# Changing a minibinder against AdaA

The target was the bacterial bifunctional transcriptional activator/DNA repair enzyme AdaA.

Target sequence: MKRITIDSLSDQFDIPTSTLKRCFKGVYGTTIHHYLKECRINAAKHLLQESDQSILEIANAVGYENGSKFTSAFKEATGVTPSDYRKV

Starting binder: MSDEVERELPIALAKALQAQLGERLAAAGDSEEVQKLKRELEEVITPLVRRMEEARDSLEEVEELFDEFVEEGKKLTKKLKAIEAR

Structure prediction before any mutation:
């Protein structure tokens, strides 16, 4: 593969990228970018509760380049830091 | 990247593309050629998407099904494009 890109799919299905993005938003109620962000945070929640991985290991596993960016994104999405989430 | 993220995005994109193909076919009318393509969507494309959702726990299966979805979706798109060009 293996990288799935919007441009590649739009080309293969002979549609404008704006059309694909609009259809995605129609089906899912949110943008592709926001959906991916939600998937990453949900995966992080699962790992925080069900593993003993460090916060940095979890950040890397769900696709963040460093722990600070992950902690900020996680707190923005959930209202608490990853460390606090694990305690609850 | 976690396996969960790698599985969910392809499934979501496949569902959006399936919906887009349905809309494009609906806009193409109700000729015999278009009706044949609508049946192809329902009998080939739709089951692939359902199977991806059911295989959600296996990244390898989702990737294989997604590749098949793209291949069959391209075939359908080419046929539809030919009809639209007339």
């Amino acid at each position: 593969m293996k990288r799935i890109t919007i441009d590649s799919l739009s080309d293969q299905f002979d549609i404008p990228t704006s059309t694909l993005k609009r259809c995605f938003k129609g089906v899912y109620g949110t943008t592709i970018h926001h959906y991916l962000k939600e998937c990453r945070i949900n995966a992080a929640k699962h790992l925080l509760q069900e593993s003993d991985q460090s916060i940095l290991e979890i950040a890397n596993a769900v696709g963040y380049e460093n722990g600070s960016k992950f902690t900020s994104a996680f707190k923005e999405a959930t209202g608490v830091t990853p460390s606090d989430y694990r305690k609850v | 990247m976690s396996d969960e993220v790698e599985r969910e995005l392809p499934i979501a994109l496949a569902k959006a593309l399936q919906a887009q193909l349905g809309e494009r076919l609906a806009a193409a009318g109700d000729s015999e050629e278009v009706q044949k393509l609508k049946r192809e969507l329902e009998e080939v494309i739709t089951p692939l998407v359902r199977r991806m959702e059911e295989a959600r726990d296996s990244l390898e299966e989702v990737e294989e099904l997604f590749d098949e979805f793209v291949e069959e979706g391209k075939k359908l798109t080419k046929k539809l494009k030919a009809i639209e060009a007339r």

Every structure and binding effect described here was inferred by computation, and none was observed in an experiment.

## L21→Q and T77→V

Let's talk about L21→Q and T77→V, in the binder's first and third helices. Together they were predicted to help binding. Both positions lay against the target's F13 before and after. Valine replaced threonine's hydroxyl with a methyl, which may have suited that aromatic ring, while glutamine made position 21 more polar. We couldn't credit either change separately, and both went forward in our best design so far, the incumbent.

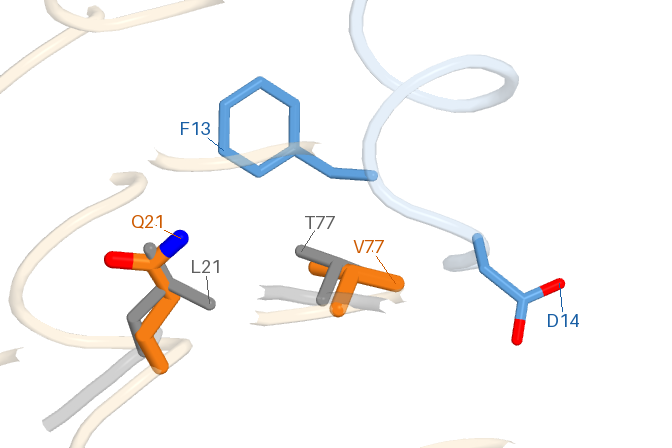
Binder changes T77→V and L21→Q beside target F13 and D14, with old side chains gray, new ones orange and target residues blue. Each close-up shows one of several predicted models, with close polar atoms joined by dashes; only those that persist from model to model count as bonds in the text.

## E4→Q

Introducing E4→Q into the first helix left the predicted affinity about where it was. The glutamate had rested on the target's N42 and A43. Glutamine kept only A43, while the binder's S2 picked up the target's V62. The negative charge apparently mattered little here, and the incumbent stayed.

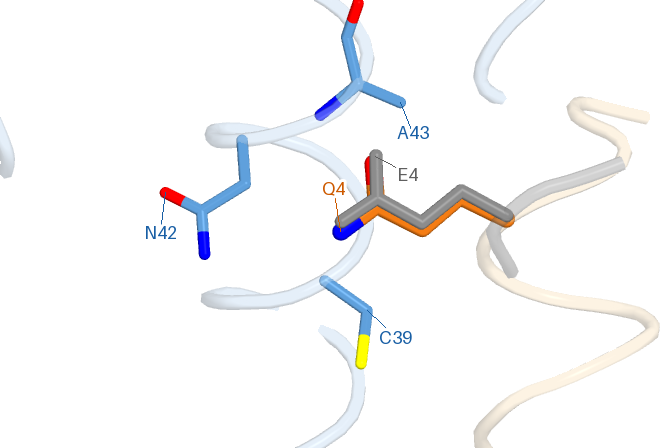
Binder change E4→Q with target C39, N42 and A43.

## L9→I and K74→V

The variant with L9→I and K74→V behaved in the model much like the incumbent. In the binder's first helix, L9 had only grazed the target's I32 and Y35, whereas isoleucine settled against Y35 and L36. In the third helix, valine kept lysine's contact with the target's Q12. The added packing brought no evident net benefit, and neither change was kept.

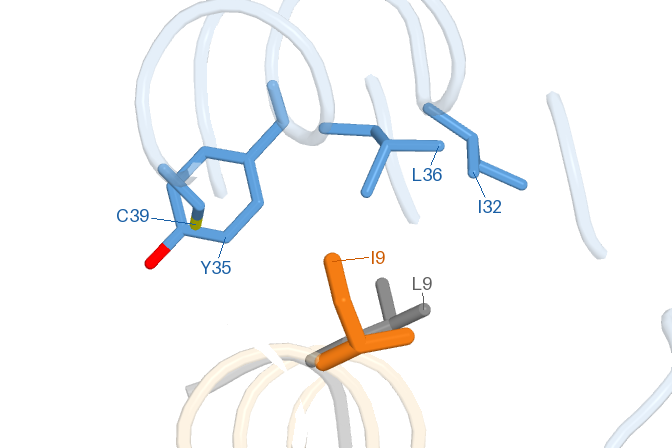
Binder change L9→I with target I32, Y35, L36 and C39.

## K15→E and E63→V

When K15→E and E63→V were introduced, the predicted complex was far weaker. The binder's K15 had lain against the target's Y28, and E63, in the third helix, had touched the target's M1 and hydrogen-bonded to its backbone. The variant could not be placed reliably, so we had no new contacts to read. Glutamate may have suited the tyrosine ring poorly, and valine's side chain could not hydrogen-bond, but the blame couldn't be divided. Both were dropped.

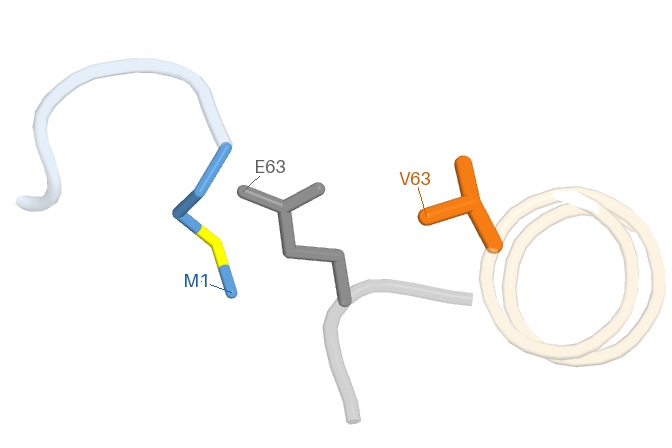
Binder change E63→V near target M1, with the variant laid onto the incumbent's pose.

## A12→W

By the model's reckoning, the A12→W variant was a far weaker binder than the incumbent. This alanine in the first helix had tucked its methyl among the target's F24, Y28 and Y35. With tryptophan, no dependable arrangement of the complex emerged. Those rings probably left too little room for so large a side chain, and alanine stayed.

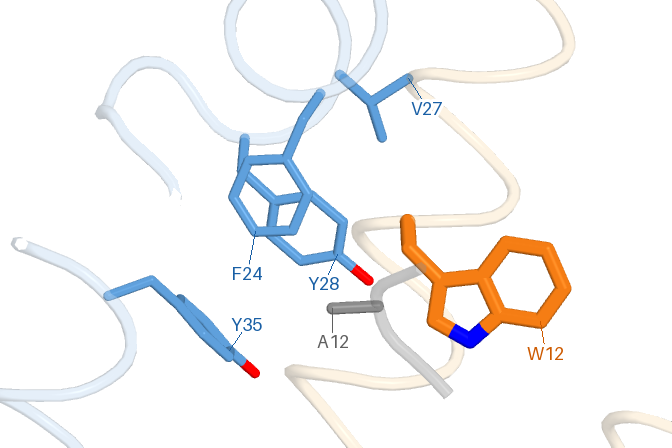
Binder change A12→W, overlaid on the incumbent's pose, with target F24, V27, Y28 and Y35.

## S2→M and E63→W

Now consider S2→M with E63→W. The pair was predicted to hurt binding badly. In the binder's opening loop, S2 had made a backbone-to-backbone hydrogen bond with the target's A61; methionine leaned on V62 instead. Tryptophan traded glutamate's hold on the target's M1 for packing against K2 and I4.

Elsewhere, the binder's L9 reached the target's L36, and the binder's E4 left the target's A43. Perhaps the new packing could not repay the lost hydrogen bonds. Neither change went forward.

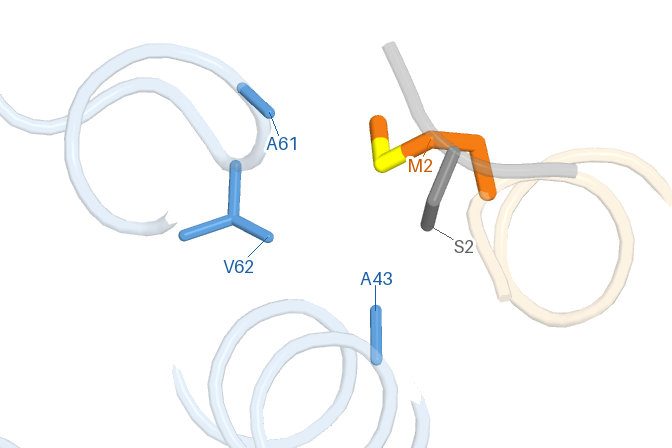
Binder change S2→M with target A43, A61 and V62.

## K15→R and E40→R

Introducing K15→R and E40→R increased the binder's predicted affinity. Arginine 15 lay against the target's Y28, as lysine had, and its flat, positively charged tip may have suited the ring better. Position 40, in the second helix, had no lasting contact with the target in either form, though an indirect effect was possible. The contacts didn't settle which change mattered, and both entered the incumbent.

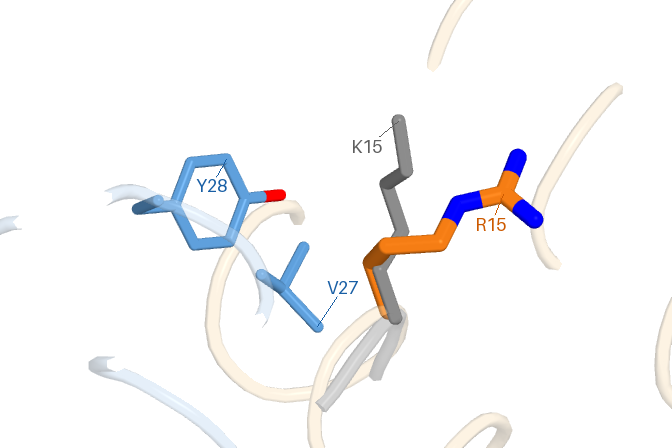
Binder change K15→R with target V27 and Y28.

## E6→Q and E23→L

The variant with E6→Q and E23→L, both in the first helix, was modelled as a severely compromised binder. E6 had merely brushed the target's M1, but E23 had formed a salt bridge with the target's R22. The model found no trustworthy placement for the variant. Leucine could not have kept that bridge, which offered a plausible but unproven explanation. The incumbent kept both glutamates.

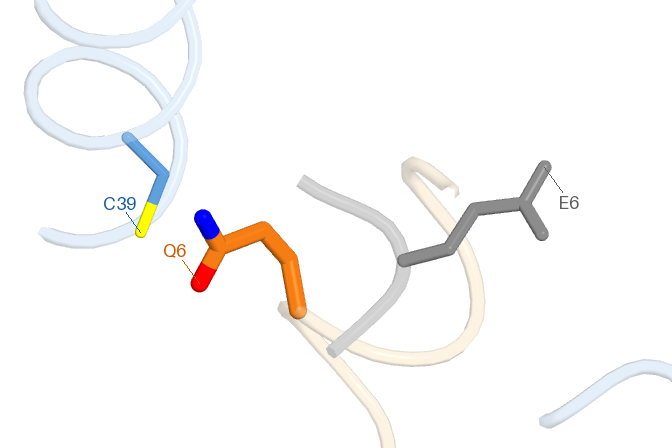
Binder change E6→Q, overlaid on the incumbent's pose, with target C39.

## A12→G

When A12→G was introduced, the computed complex was much weaker, and the binder's position became uncertain. Glycine removed the methyl that had nestled against the target's F24, Y28 and Y35, and it may also have loosened the helix. So being small was apparently not enough at this site. Alanine remained.

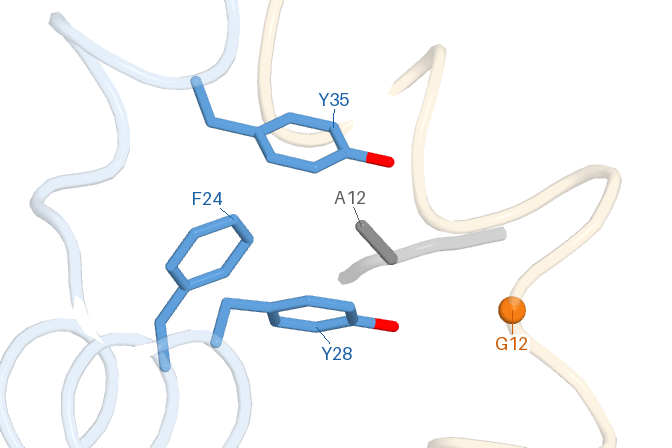
Binder change A12→G, overlaid on the incumbent's pose, with target F24, Y28 and Y35.

## A12→W in the arginine-bearing incumbent

By the model's reckoning, A12→W, now made alongside R15 and R40, gave a far weaker binder than the incumbent. Alanine's fit against the target's F24, Y28 and Y35 again gave way to a complex too uncertain to interpret. The arginines evidently did not make up for the presumed crowding, and the change was discarded.

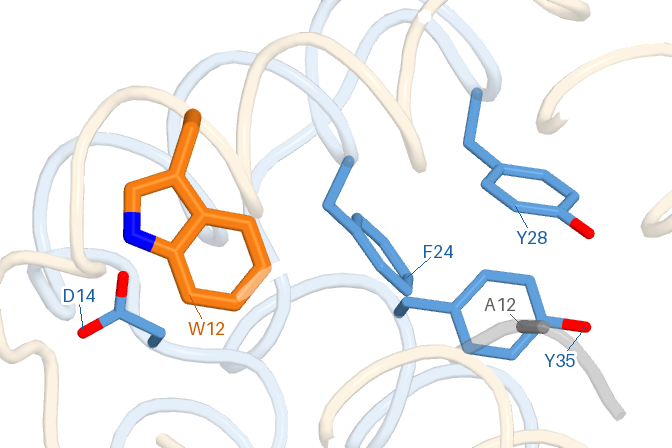
Binder change A12→W, overlaid on the incumbent's pose, with target D14, F24, Y28 and Y35.

## Q20→F and V77→F

Let's turn to Q20→F and V77→F. Together they were predicted to hurt binding. In the first helix, F20 touched the target's I15, T19 and C23, just as glutamine had. F77 kept the target's F13 and added I15, and the binder's K74 also reached F13.

However, the binder's Q21 lost F13, and its R24 lost hydrogen bonds to the target's backbone at F13 and D14. The added bulk may have disturbed these neighbours. The incumbent stood.

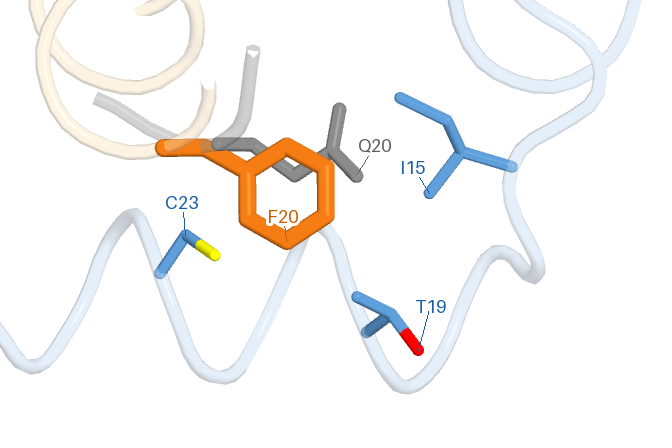
Binder change Q20→F with target I15, T19 and C23.

## Q20→A

Introducing Q20→A left the computed affinity essentially unchanged. Alanine still touched the target's C23 but no longer reached I15 or T19, and the binder's R24 lost its hydrogen bond to the target's F13 backbone. Those contacts therefore looked dispensable, a reminder that touching the target need not mean contributing much. The incumbent retained glutamine.

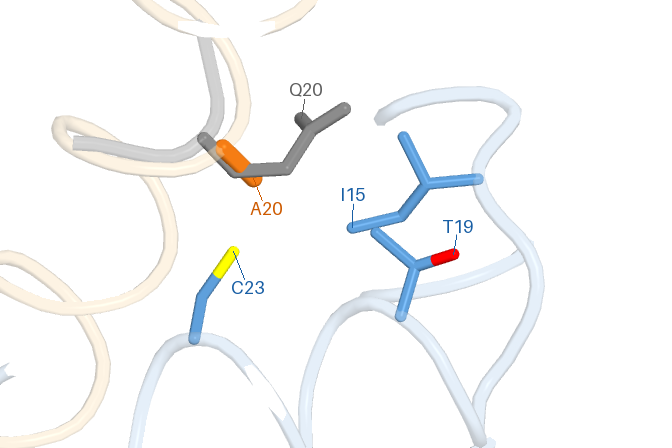
Binder change Q20→A with target I15, T19 and C23.

## Q20→F and E63→L

The variant with Q20→F and E63→L behaved as a badly compromised binder in the prediction. Phenylalanine kept glutamine's contacts with the target's I15, T19 and C23, and leucine kept glutamate's with M1. The binder's R24 lost its bond to the target's F13 backbone, but Q20→A had tolerated that same loss. The contacts thus didn't explain the drop, and neither change was kept.

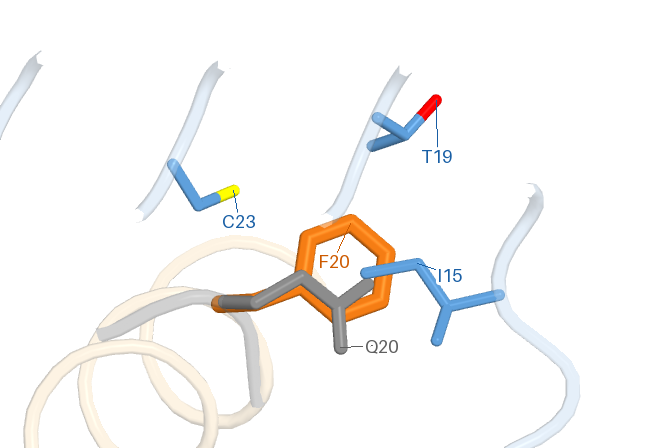
Binder change Q20→F beside target I15, T19 and C23.

## A12→E and E63→V

When A12→E and E63→V were introduced, the modelled complex was far weaker, with no reliable geometry. Alanine had sat among the target's F24, Y28 and Y35, and E63 against the target's M1. Burying a larger, charged side chain among aromatic rings was probably costly, although valine may have contributed too. Both were set aside.

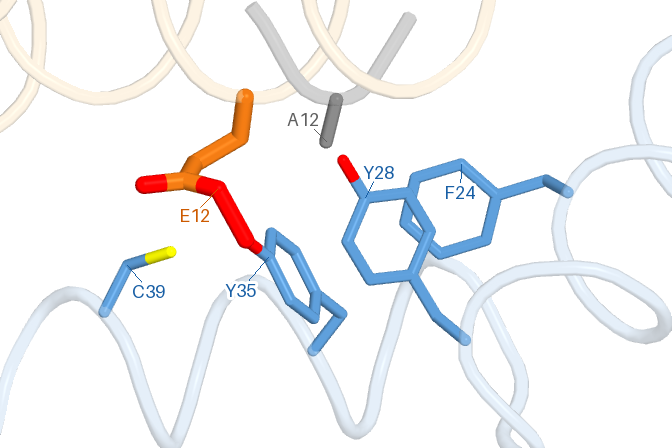
Binder change A12→E with target F24, Y28, Y35 and C39.

## L17→H

As the model saw it, the L17→H variant bound far more weakly than the incumbent. From the first helix, leucine had fitted into a hydrophobic patch formed by the target's L9, F13 and L20. The histidine variant could not be positioned with any certainty. A flat, polar ring was likely a poor match for that greasy surface, and leucine stayed.

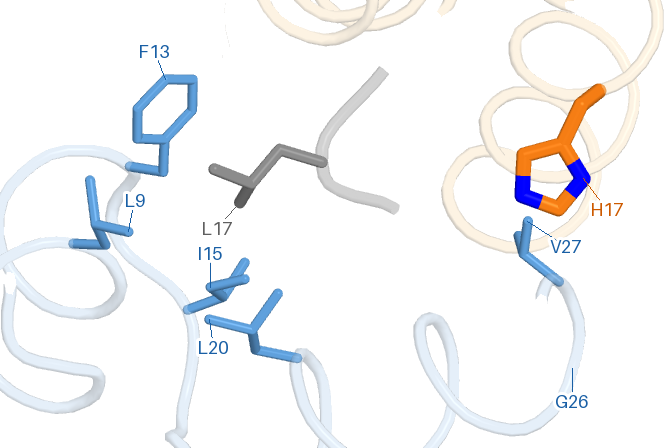
Binder change L17→H, overlaid on the incumbent's pose, with target residues including L9, F13, I15 and L20.

## Q20→F

Let's talk about Q20→F on its own. It was predicted to hurt binding severely, so it needed no partner to do harm. Contacts with the target's I15, T19 and C23 persisted, and the binder's R24 lost its bond to the target's F13, as it had with alanine. The ring's bulk was a possible cause, though the contacts didn't show why, or why the drop had been milder alongside V77→F. Glutamine remained.

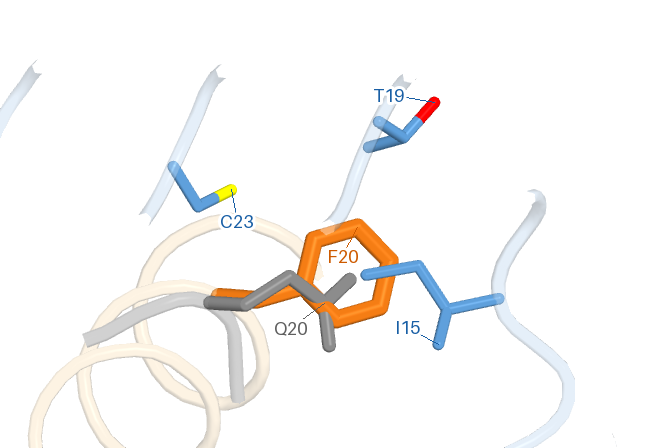
Binder change Q20→F next to target I15, T19 and C23.

## A12→I and F66→M

Introducing A12→I and F66→M sharply decreased the predicted affinity, and the binder shifted on the target. Isoleucine kept the target's F24 and Y35 but exchanged Y28 for L36. In the third helix, methionine held the target's M1 and I4 but lost its L9.

The binder's L13 also left the target's F24, while its S2 and R24 lost hydrogen bonds to the target's A61 and F13, respectively. The branched isoleucine may have levered the helix aside, though methionine's share was unknown. Neither was retained.

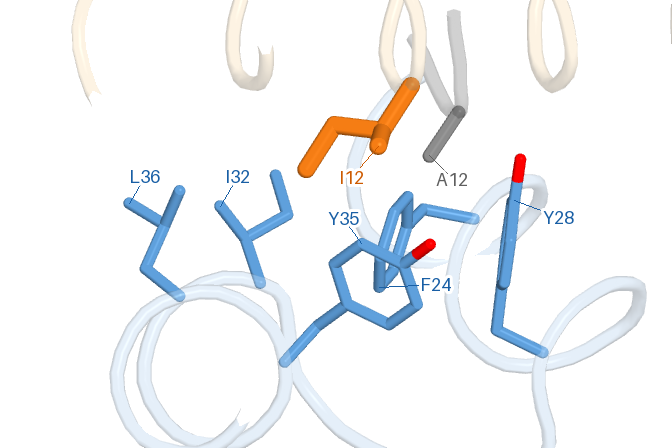
Binder change A12→I with target F24, Y28, I32, Y35 and L36.

## P10→L

Variant P10→L behaved in the model as an improved binder. Proline, within the first helix, had touched the target's M1 and I4, while leucine touched only I4, so extra contacts didn't explain the gain. Leucine may have steadied the helix by restoring the backbone hydrogen-bond donor that proline lacked, while still offering I4 a hydrophobic partner. This variant became the incumbent.

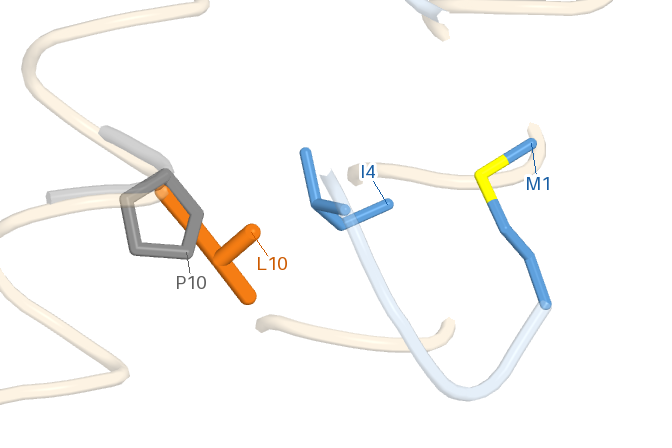
Binder change P10→L with target M1 and I4.

## The design with P10→L, K15→R, L21→Q, E40→R and T77→V

That incumbent was the best design overall. It was predicted to bind far better than the starting binder, and its interface was modelled with confidence.

Final sequence: MSDEVERELLIALARALQAQQGERLAAAGDSEEVQKLKRRLEEVITPLVRRMEEARDSLEEVEELFDEFVEEGKKLVKKLKAIEAR

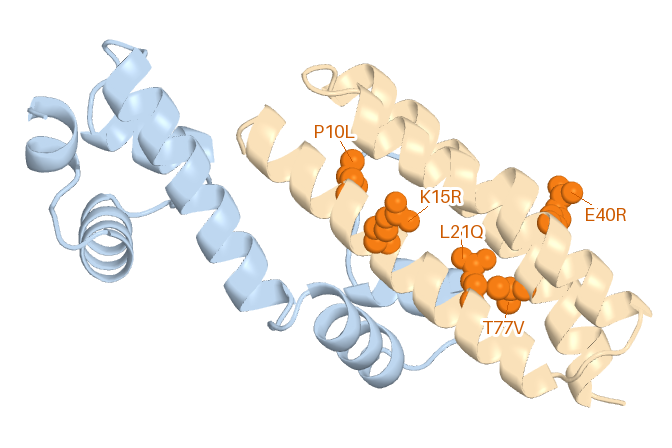
The whole final complex, with the target pale blue, the binder pale orange and side chains that differ from the start as orange spheres.

So what did this target want? The predictions favored a first helix fitted closely to its hydrophobic surface. Binder position 12 called for alanine among the target's F24, Y28 and Y35, and position 17 favored leucine over histidine against the target's L9, F13 and L20. The binder's L13, A16, F66, F69 and V70 extended that nonpolar face, though none was tested alone. Around it, the binder's E23 paired with the target's R22, and its R24 and K81 with the target's D14.

The predictions also favored leucine over proline at binder position 10, the only gain traced to a single change. Q21 with V77, beside the target's F13, and R15 with R40, the former on the target's Y28, were supported only as pairs. Position 20 accepted glutamine or alanine.

In the binder, the predictions argued against enlarging A12 or removing its methyl, and against histidine at 17 or phenylalanine at 20. They also suggested caution about making position 15 acidic or replacing E23 or E63, although those changes always came with another.